Mutating an antibody against a Yersinia tail fiber assembly protein

The target is a tail fiber assembly protein from Yersinia entomophaga, possibly a single domain of it: GKFVKDPQYKIIKANAKKDDLISYALKKMKPLEFAEDLNISLGAVGPTLNDWKSYVIKLYETDTSADEIEWPLKPE

The starting binder is an antibody Fv, with each chain numbered sequentially: VH: EVQLVESGGGLVQPGGSLRLSCAASGFSISSRRIHWVRQAPGKGLEWVASIRPKSGTTSYADSVKGRFTISADTSKNTAYLQMNSLRAEDTAVYYCARYGIYDSDGGSYYYLDYWGQGTLVTVSS VL: DIQMTQSPSSLSASVGDRVTITCRASQSIYNALAWYQQKPGSAPSLLIYSASTLQSGVPSRFSGSRSGTDFTLTISSLQPEDFATYYCQQGKDPPRATFGQGTKVEIK

Predicted starting complex, target first:
Amino acid sequence: GKFVKDPQYKIIKANAKKDDLISYALKKMKPLEFAEDLNISLGAVGPTLNDWKSYVIKLYETDTSADEIEWPLKPE
Amino acid sequence: EVQLVESGGGLVQPGGSLRLSCAASGFSISSRRIHWVRQAPGKGLEWVASIRPKSGTTSYADSVKGRFTISADTSKNTAYLQMNSLRAEDTAVYYCARYGIYDSDGGSYYYLDYWGQGTLVTVSS
Amino acid sequence: DIQMTQSPSSLSASVGDRVTITCRASQSIYNALAWYQQKPGSAPSLLIYSASTLQSGVPSRFSGSRSGTDFTLTISSLQPEDFATYYCQQGKDPPRATFGQGTKVEIK
């Protein structure tokens, strides 16, 4: 039917986005973690492991129930 | 209609204090960050402080840390800037502005979508 | 901290001219750039956000573009009401709102 954005539906979508972004970040971190564990240099291109860790923490702290959600920026 | 109205400016001597008010209408300040931006005569825009009224989280420019305090009273839909230990270089028009968010694939971008008309603070011996 | 370098600091142009203003960020800010217009005696007003998206009510002669860390505001055909000072602002690093130093556009 006719539907003004349901607050519950907005929160569900925001939590799904948060989970997807955390998963994305963890995938980006994995090669960096392996390189660190094996003492292998991957070069200086792209975000560091600490950049990704900081991003994940910011995502965890993101209030997805807020009227205006402030998404942290992905590292580049 | 979104409006922001500043008040409380005036003439003050160095070392003095003033409290500025930013009365909001047309939206709840609990839903947005509120910023103070100042402009010295003939100069550019300088960000001063921000508050997220819902959480009470505040941030300040280095030039005002320890001297200025931003606060909000959501029941009055008003933000405040308490300015202590004022200096000549604090002379400026003080604007309050509302935070807008653009939600990109890479995260949120921020801009100031509505501004008040400003209130003049003059710090002079 | 992100620094915004705006050029030129001032310019003079005639009605009908194409005017270009540049803002350079000290690091990548993606498309997190806004442009503001400030007419004499008035508060700034938002022209463009997200580098290239016009705010509602802004004439189509205004446009914004990005090349890496270089951002450009263009006025395709300068009008008398465009006499103003223009500021860029990075919107990547909340809560900070770092501004360029401004460009004063004077009409000959």

All structures and binding outcomes here are computational predictions, and none has been measured.

What does heavy S108D, in CDR-H3, do to the starting design? It makes binding less likely, by the model, so the start remains the incumbent, the best design so far. Heavy Ser108 lies against target Glu70 and Trp71, hydrogen bonds to the backbone of target Ile69 and Trp71, and pairs its own backbone with that of Trp71. With aspartate, the model cannot place the antibody reliably. A larger, negative side chain is probably a poor fit so close to the target's backbone and to Glu70.

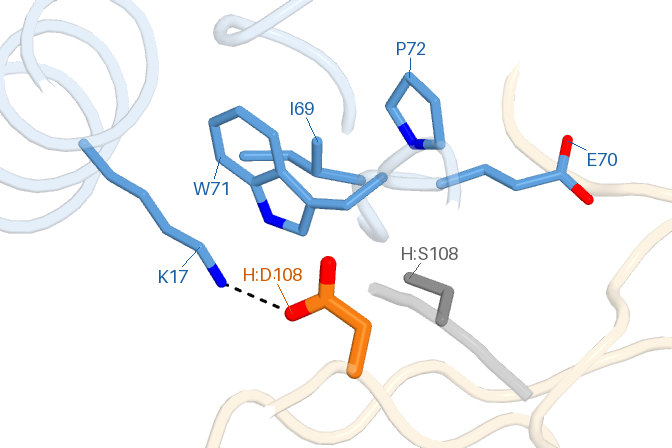
Heavy S108D beside target Ile69, Glu70 and Trp71, with the old side chain in gray, the new one in orange and target residues in blue. Throughout, dashed lines are the polar contacts of just the one model drawn; some don't hold up in repeat predictions, and the text doesn't count them.

How does heavy D103G, in the same loop, compare? It scores below the incumbent and is dropped. Heavy Asp103 forms a salt bridge with target Lys17, which glycine cannot make, and the mutant has no dependable predicted binding arrangement. The missing charge is a likely cause, though glycine may also loosen the loop.

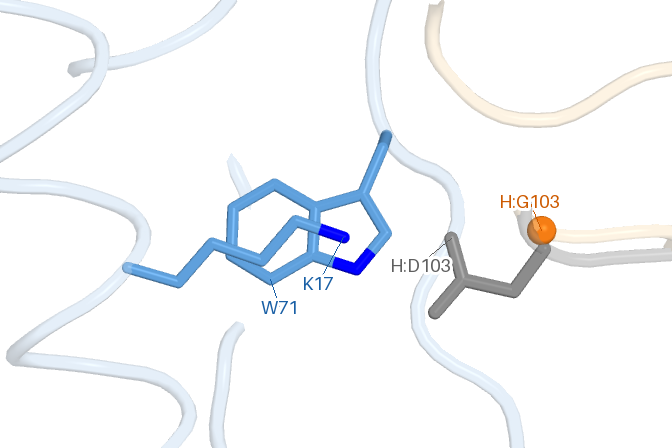
Heavy D103G with target Lys17 and Trp71.

What happens when CDR-H3 takes heavy G106R + S108L together? The result is a predicted loss. Heavy Gly106 shares a backbone hydrogen bond with target Lys74, while heavy Ser108 holds the target from Ile69 to Trp71. The mutant complex is too uncertain to read contacts from. Leucine lacks serine's hydroxyl, and arginine brings positive charge near target Lys74, but this round cannot divide the blame.

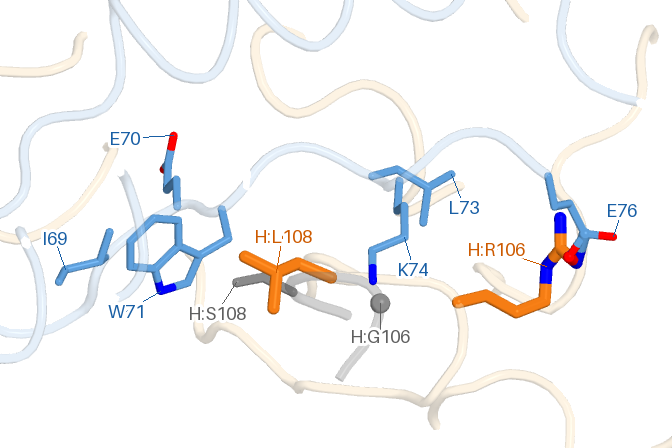
Heavy G106R + S108L with target residues including Glu70, Trp71 and Lys74.

Does heavy R32M, in CDR-H1, change the prediction? Hardly: it scores level with the incumbent, which stays. Heavy Arg32 both rests against target Glu68 and forms a salt bridge with it, and methionine keeps only the packing. Elsewhere, light Arg66 gains a salt bridge to target Glu76, heavy Arg33 stops packing against target Glu70, and light Tyr30 loses its hydrogen bond to the backbone of target Lys74. The charge at heavy 32 appears dispensable here, although the new bridge may be compensating.

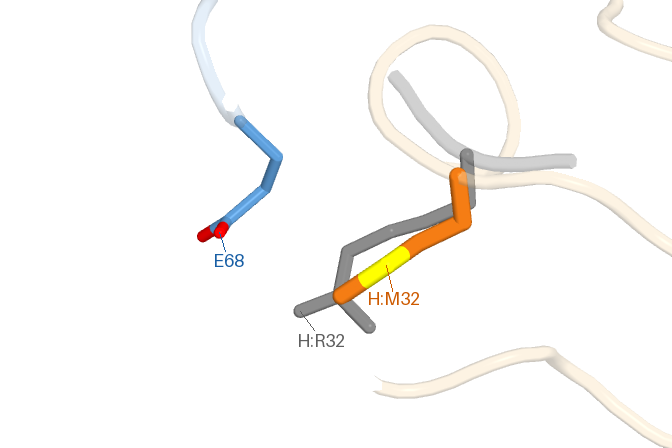
Heavy R32M next to target Glu68.

What comes of the CDR-H3 pair heavy Y99Q + G106T? The calculation has no real preference, and neither mutation is kept. Heavy Tyr99 leans on target Glu70, whereas glutamine only grazes it, and heavy Arg33 also loses its packing there. Threonine at heavy 106 preserves the backbone hydrogen bond to target Lys74, so that bond does not seem to require glycine.

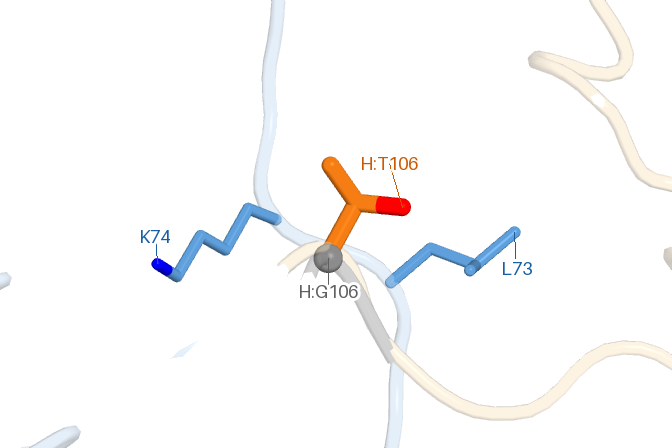
Heavy G106T near target Leu73 and Lys74.

How does heavy D103E fare? It is a predicted gain and becomes the incumbent. Glutamate retains the salt bridge that aspartate makes with target Lys17, and it also reaches target Trp71, hydrogen bonding to it and lying against it. The extra methylene probably lets the same charge serve both neighbors. Together with the glycine result, this suggests that the position benefits from both acidity and reach.

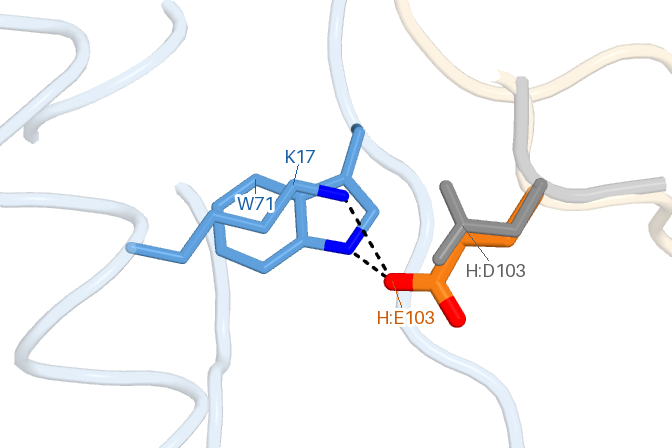
Heavy D103E with target Lys17 and Trp71.

With heavy Glu103 in place, what does heavy R33Y do in CDR-H1? Predicted binding is about unchanged, and the arginine stays. Heavy Arg33 has a salt bridge to target Glu70, a residue the tyrosine scarcely reaches. Heavy Tyr110 picks up a hydrogen bond to Glu70, while heavy Ser31 and Arg32 lose their packing against target Asp67 and Glu68, respectively. The contacts do not make clear why these losses cost so little.

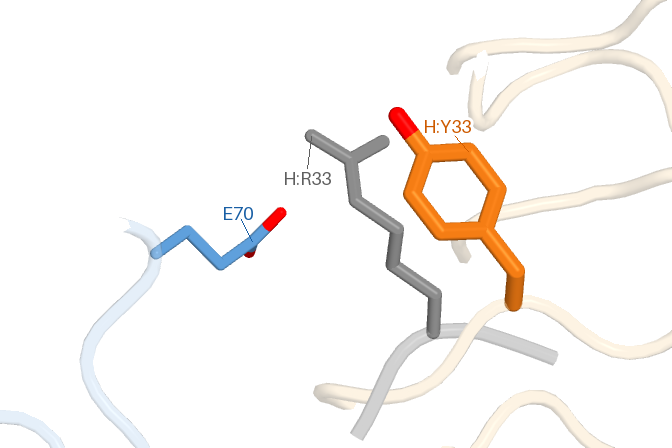
Heavy R33Y beside target Glu70.

Where does heavy R52W + light K92I land? It comes out roughly even with the incumbent and is not adopted. In CDR-H2, heavy Arg52 gives up its salt bridge to target Glu70, and the tryptophan finds no lasting contact. In CDR-L3, isoleucine sits against target Leu73 as light Lys92 does, which suggests that this contact depends on hydrocarbon more than charge. Heavy Ser31 also loses its packing against target Asp67. The mutations could each be neutral, or they could offset one another.

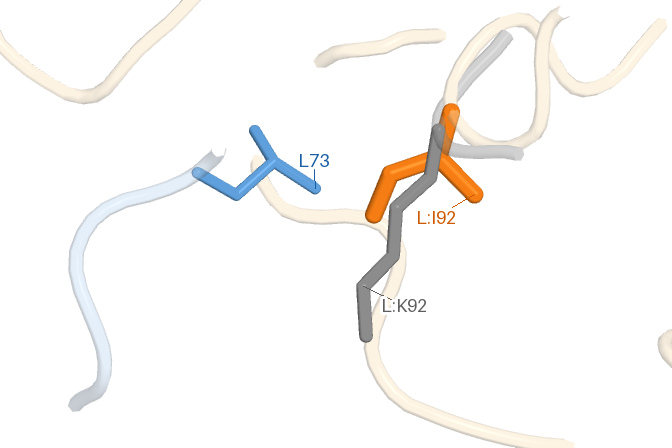
Light K92I beside target Leu73.

What is the effect of heavy Y110N, in CDR-H3? The calculation disfavors it. Heavy Tyr110 lies against target Glu70, and with asparagine the model settles on no trustworthy placement. The broad aromatic ring probably gives Glu70 a surface that a short amide cannot, and it may help support the loop too.

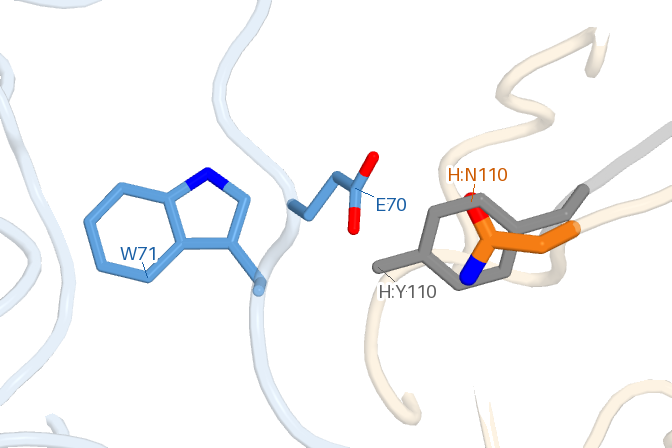
Heavy Y110N with target Glu70 and Trp71.

How does heavy R52I do on its own? It scores below the incumbent. Like tryptophan, isoleucine makes no consistent contact with the target, so the salt bridge to target Glu70 disappears, and heavy Ser31 again comes away from target Asp67. That suggests the arginine is useful, but the same contacts vanish in the R52W round without a net penalty. Either the tryptophan or its partner, light K92I, may make up the difference there.

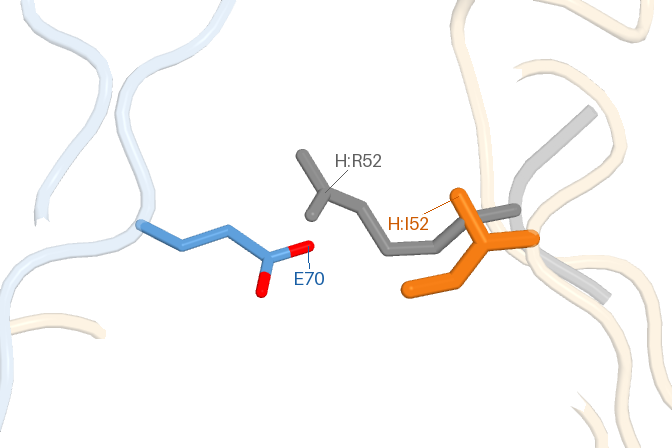
Heavy R52I near target Glu70.

What about heavy D105T, in CDR-H3? This mutant is less likely to bind, by the model, and is set aside. Aspartate and threonine both merely brush target Lys74, so direct contacts do not explain the result. Elsewhere, light Tyr30 loses its hydrogen bond to the backbone of Lys74, and heavy Ser31 its packing against target Asp67. A shift in loop shape or weaker long-range attraction to the lysine is possible.

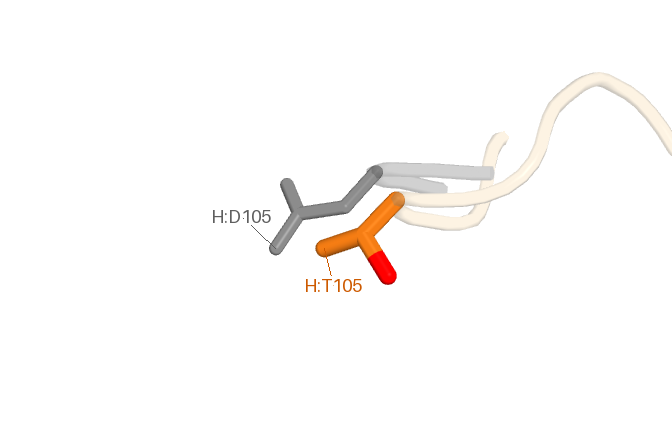
Heavy D105T, with no target residue near enough to be drawn.

How does the incumbent respond to heavy S108N? With a large predicted loss. The serine's hydrogen bonds to the backbone of target Ile69 and Trp71 give way to a complex that the model cannot define with confidence. Asparagine is neutral and can hydrogen bond, so polarity alone seems insufficient. The site probably needs a hydroxyl held close to the binder's main chain.

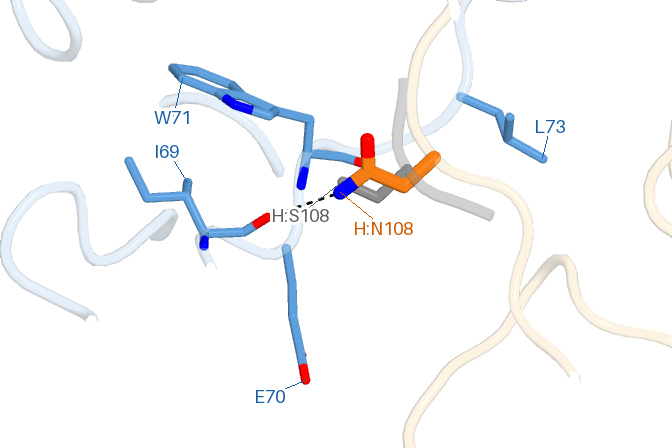
Heavy S108N among target Ile69, Glu70, Trp71 and Leu73.

And what does heavy S108I do at that site? It scores far below the incumbent, again without a reliable predicted complex. Branched, nonpolar isoleucine cannot reproduce the serine's side-chain hydrogen bonds and may crowd target Glu70 and Trp71. Aspartate, leucine, asparagine and isoleucine are all larger than serine, so a tight space would fit every result, though leucine appears only alongside another mutation.

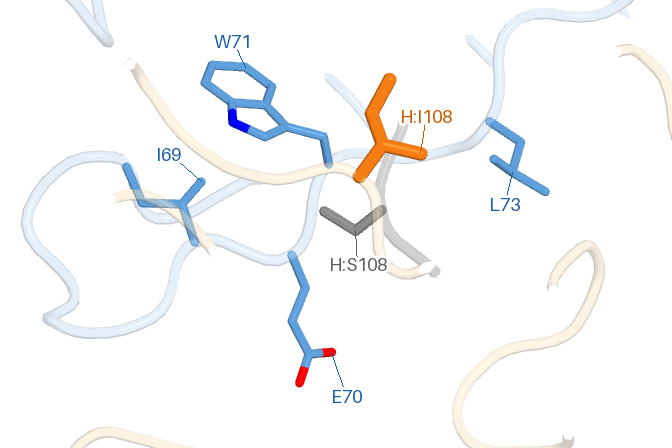
Heavy S108I among target Ile69, Glu70, Trp71 and Leu73.

What follows from heavy G106E + light Y30K? The pair is favored by the calculation, and both mutations enter the incumbent. Heavy Glu106 keeps the backbone hydrogen bond with target Lys74. In CDR-L1, light Lys30 retains the tyrosine's hydrogen bond to the backbone of Lys74 and its packing against target Glu76, but gives up target Leu73. Heavy Asp105 gains a backbone hydrogen bond to Lys74, and light Ser28 a hydrogen bond to Glu76.

Each new charge sits near an opposite one on the target, so better electrostatic matching is plausible, although neither forms a modelled salt bridge. Because the mutations arrive together, neither can take the credit alone.

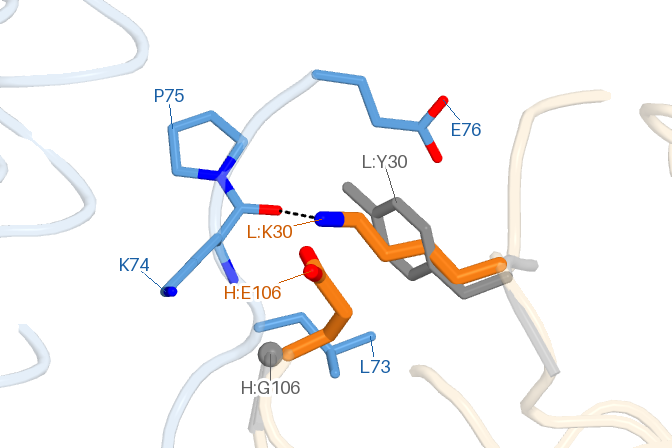
Heavy G106E + light Y30K with target Leu73, Lys74, Pro75 and Glu76.

How does heavy R33Y behave in this new background? This time it is a predicted loss. Tyrosine gives up the salt bridge to target Glu70 as before, and heavy Tyr110 again gains a hydrogen bond there. In this incumbent, however, heavy Arg33 also packs against Glu70, so there may be more to lose. A mutation that looks neutral in one design need not be neutral in another.

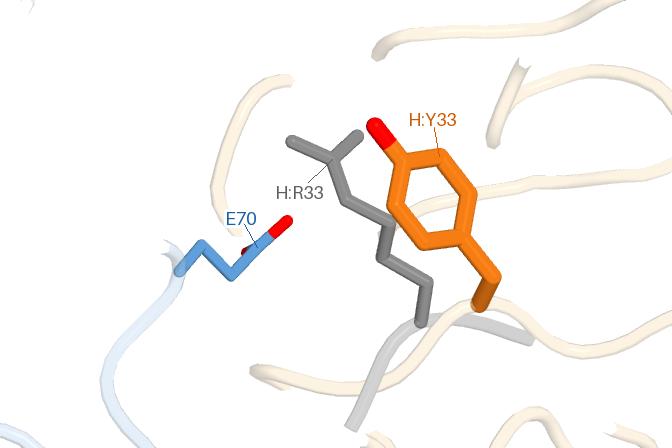
Heavy R33Y with target Glu70.

What does light K30R make of the CDR-L1 contact? It makes binding more likely, by the model, and is kept. Arginine holds on to the lysine's hydrogen bond to the backbone of target Lys74 and its packing against target Glu76, then adds a salt bridge to Glu76 and recovers the contact with target Leu73. Its long side chain and flat, charged tip seem to combine tyrosine's surface with lysine's charge. Meanwhile, heavy Tyr110 gains a hydrogen bond to target Glu70, and light Ser28 loses its bond to Glu76.

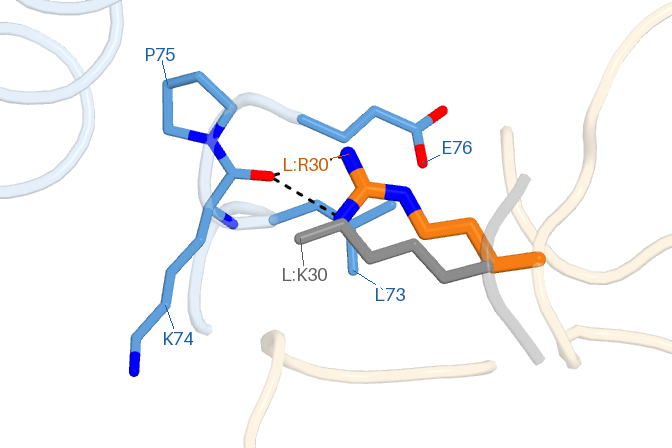
Light K30R with target Leu73, Lys74, Pro75 and Glu76.

The best design overall carries heavy D103E + heavy G106E + light Y30R relative to the start. It scores far above the starting antibody, and the model is confident in its interface.

Its sequence is: VH: EVQLVESGGGLVQPGGSLRLSCAASGFSISSRRIHWVRQAPGKGLEWVASIRPKSGTTSYADSVKGRFTISADTSKNTAYLQMNSLRAEDTAVYYCARYGIYESDEGSYYYLDYWGQGTLVTVSS VL: DIQMTQSPSSLSASVGDRVTITCRASQSIRNALAWYQQKPGSAPSLLIYSASTLQSGVPSRFSGSRSGTDFTLTISSLQPEDFATYYCQQGKDPPRATFGQGTKVEIK

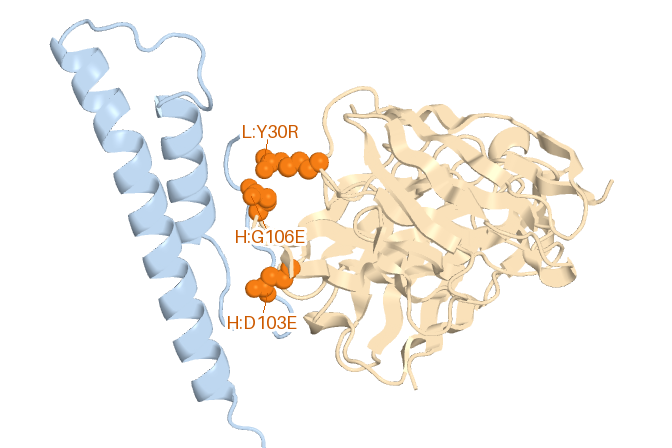
The whole final complex, with the target in pale blue, the binder in pale orange and side chains that differ from the start as orange spheres.

For this target, the predictions favor a binder that follows the backbone of the loop from Glu68 to Glu76 and answers its charges. At the center, they favor a small serine at heavy 108, bonded to the backbone of target Ile69 and Trp71, and an aromatic tyrosine at heavy 110 against target Glu70. They prefer a long acidic side chain at heavy 103, reaching target Lys17 and Trp71, and arginine at light 30, spanning target Leu73 to Glu76. Heavy 106 binds through its backbone and accommodates glutamate.

Around that core, heavy Arg32, Arg33, Arg52 and Lys54 meet the acidic target residues Glu68, Glu70 and Asp63, though methionine does about as well at heavy 32. Heavy Ile101 covers target Glu68 and Glu70, while heavy Tyr109 and light Lys92 supply hydrocarbon surface for target Leu73. The calculations argue against removing the acids at heavy 103 and 105 or the ring at heavy 110, and they show no benefit from trading away the arginines facing target Glu70. Above all, they disfavor a larger side chain at heavy 108.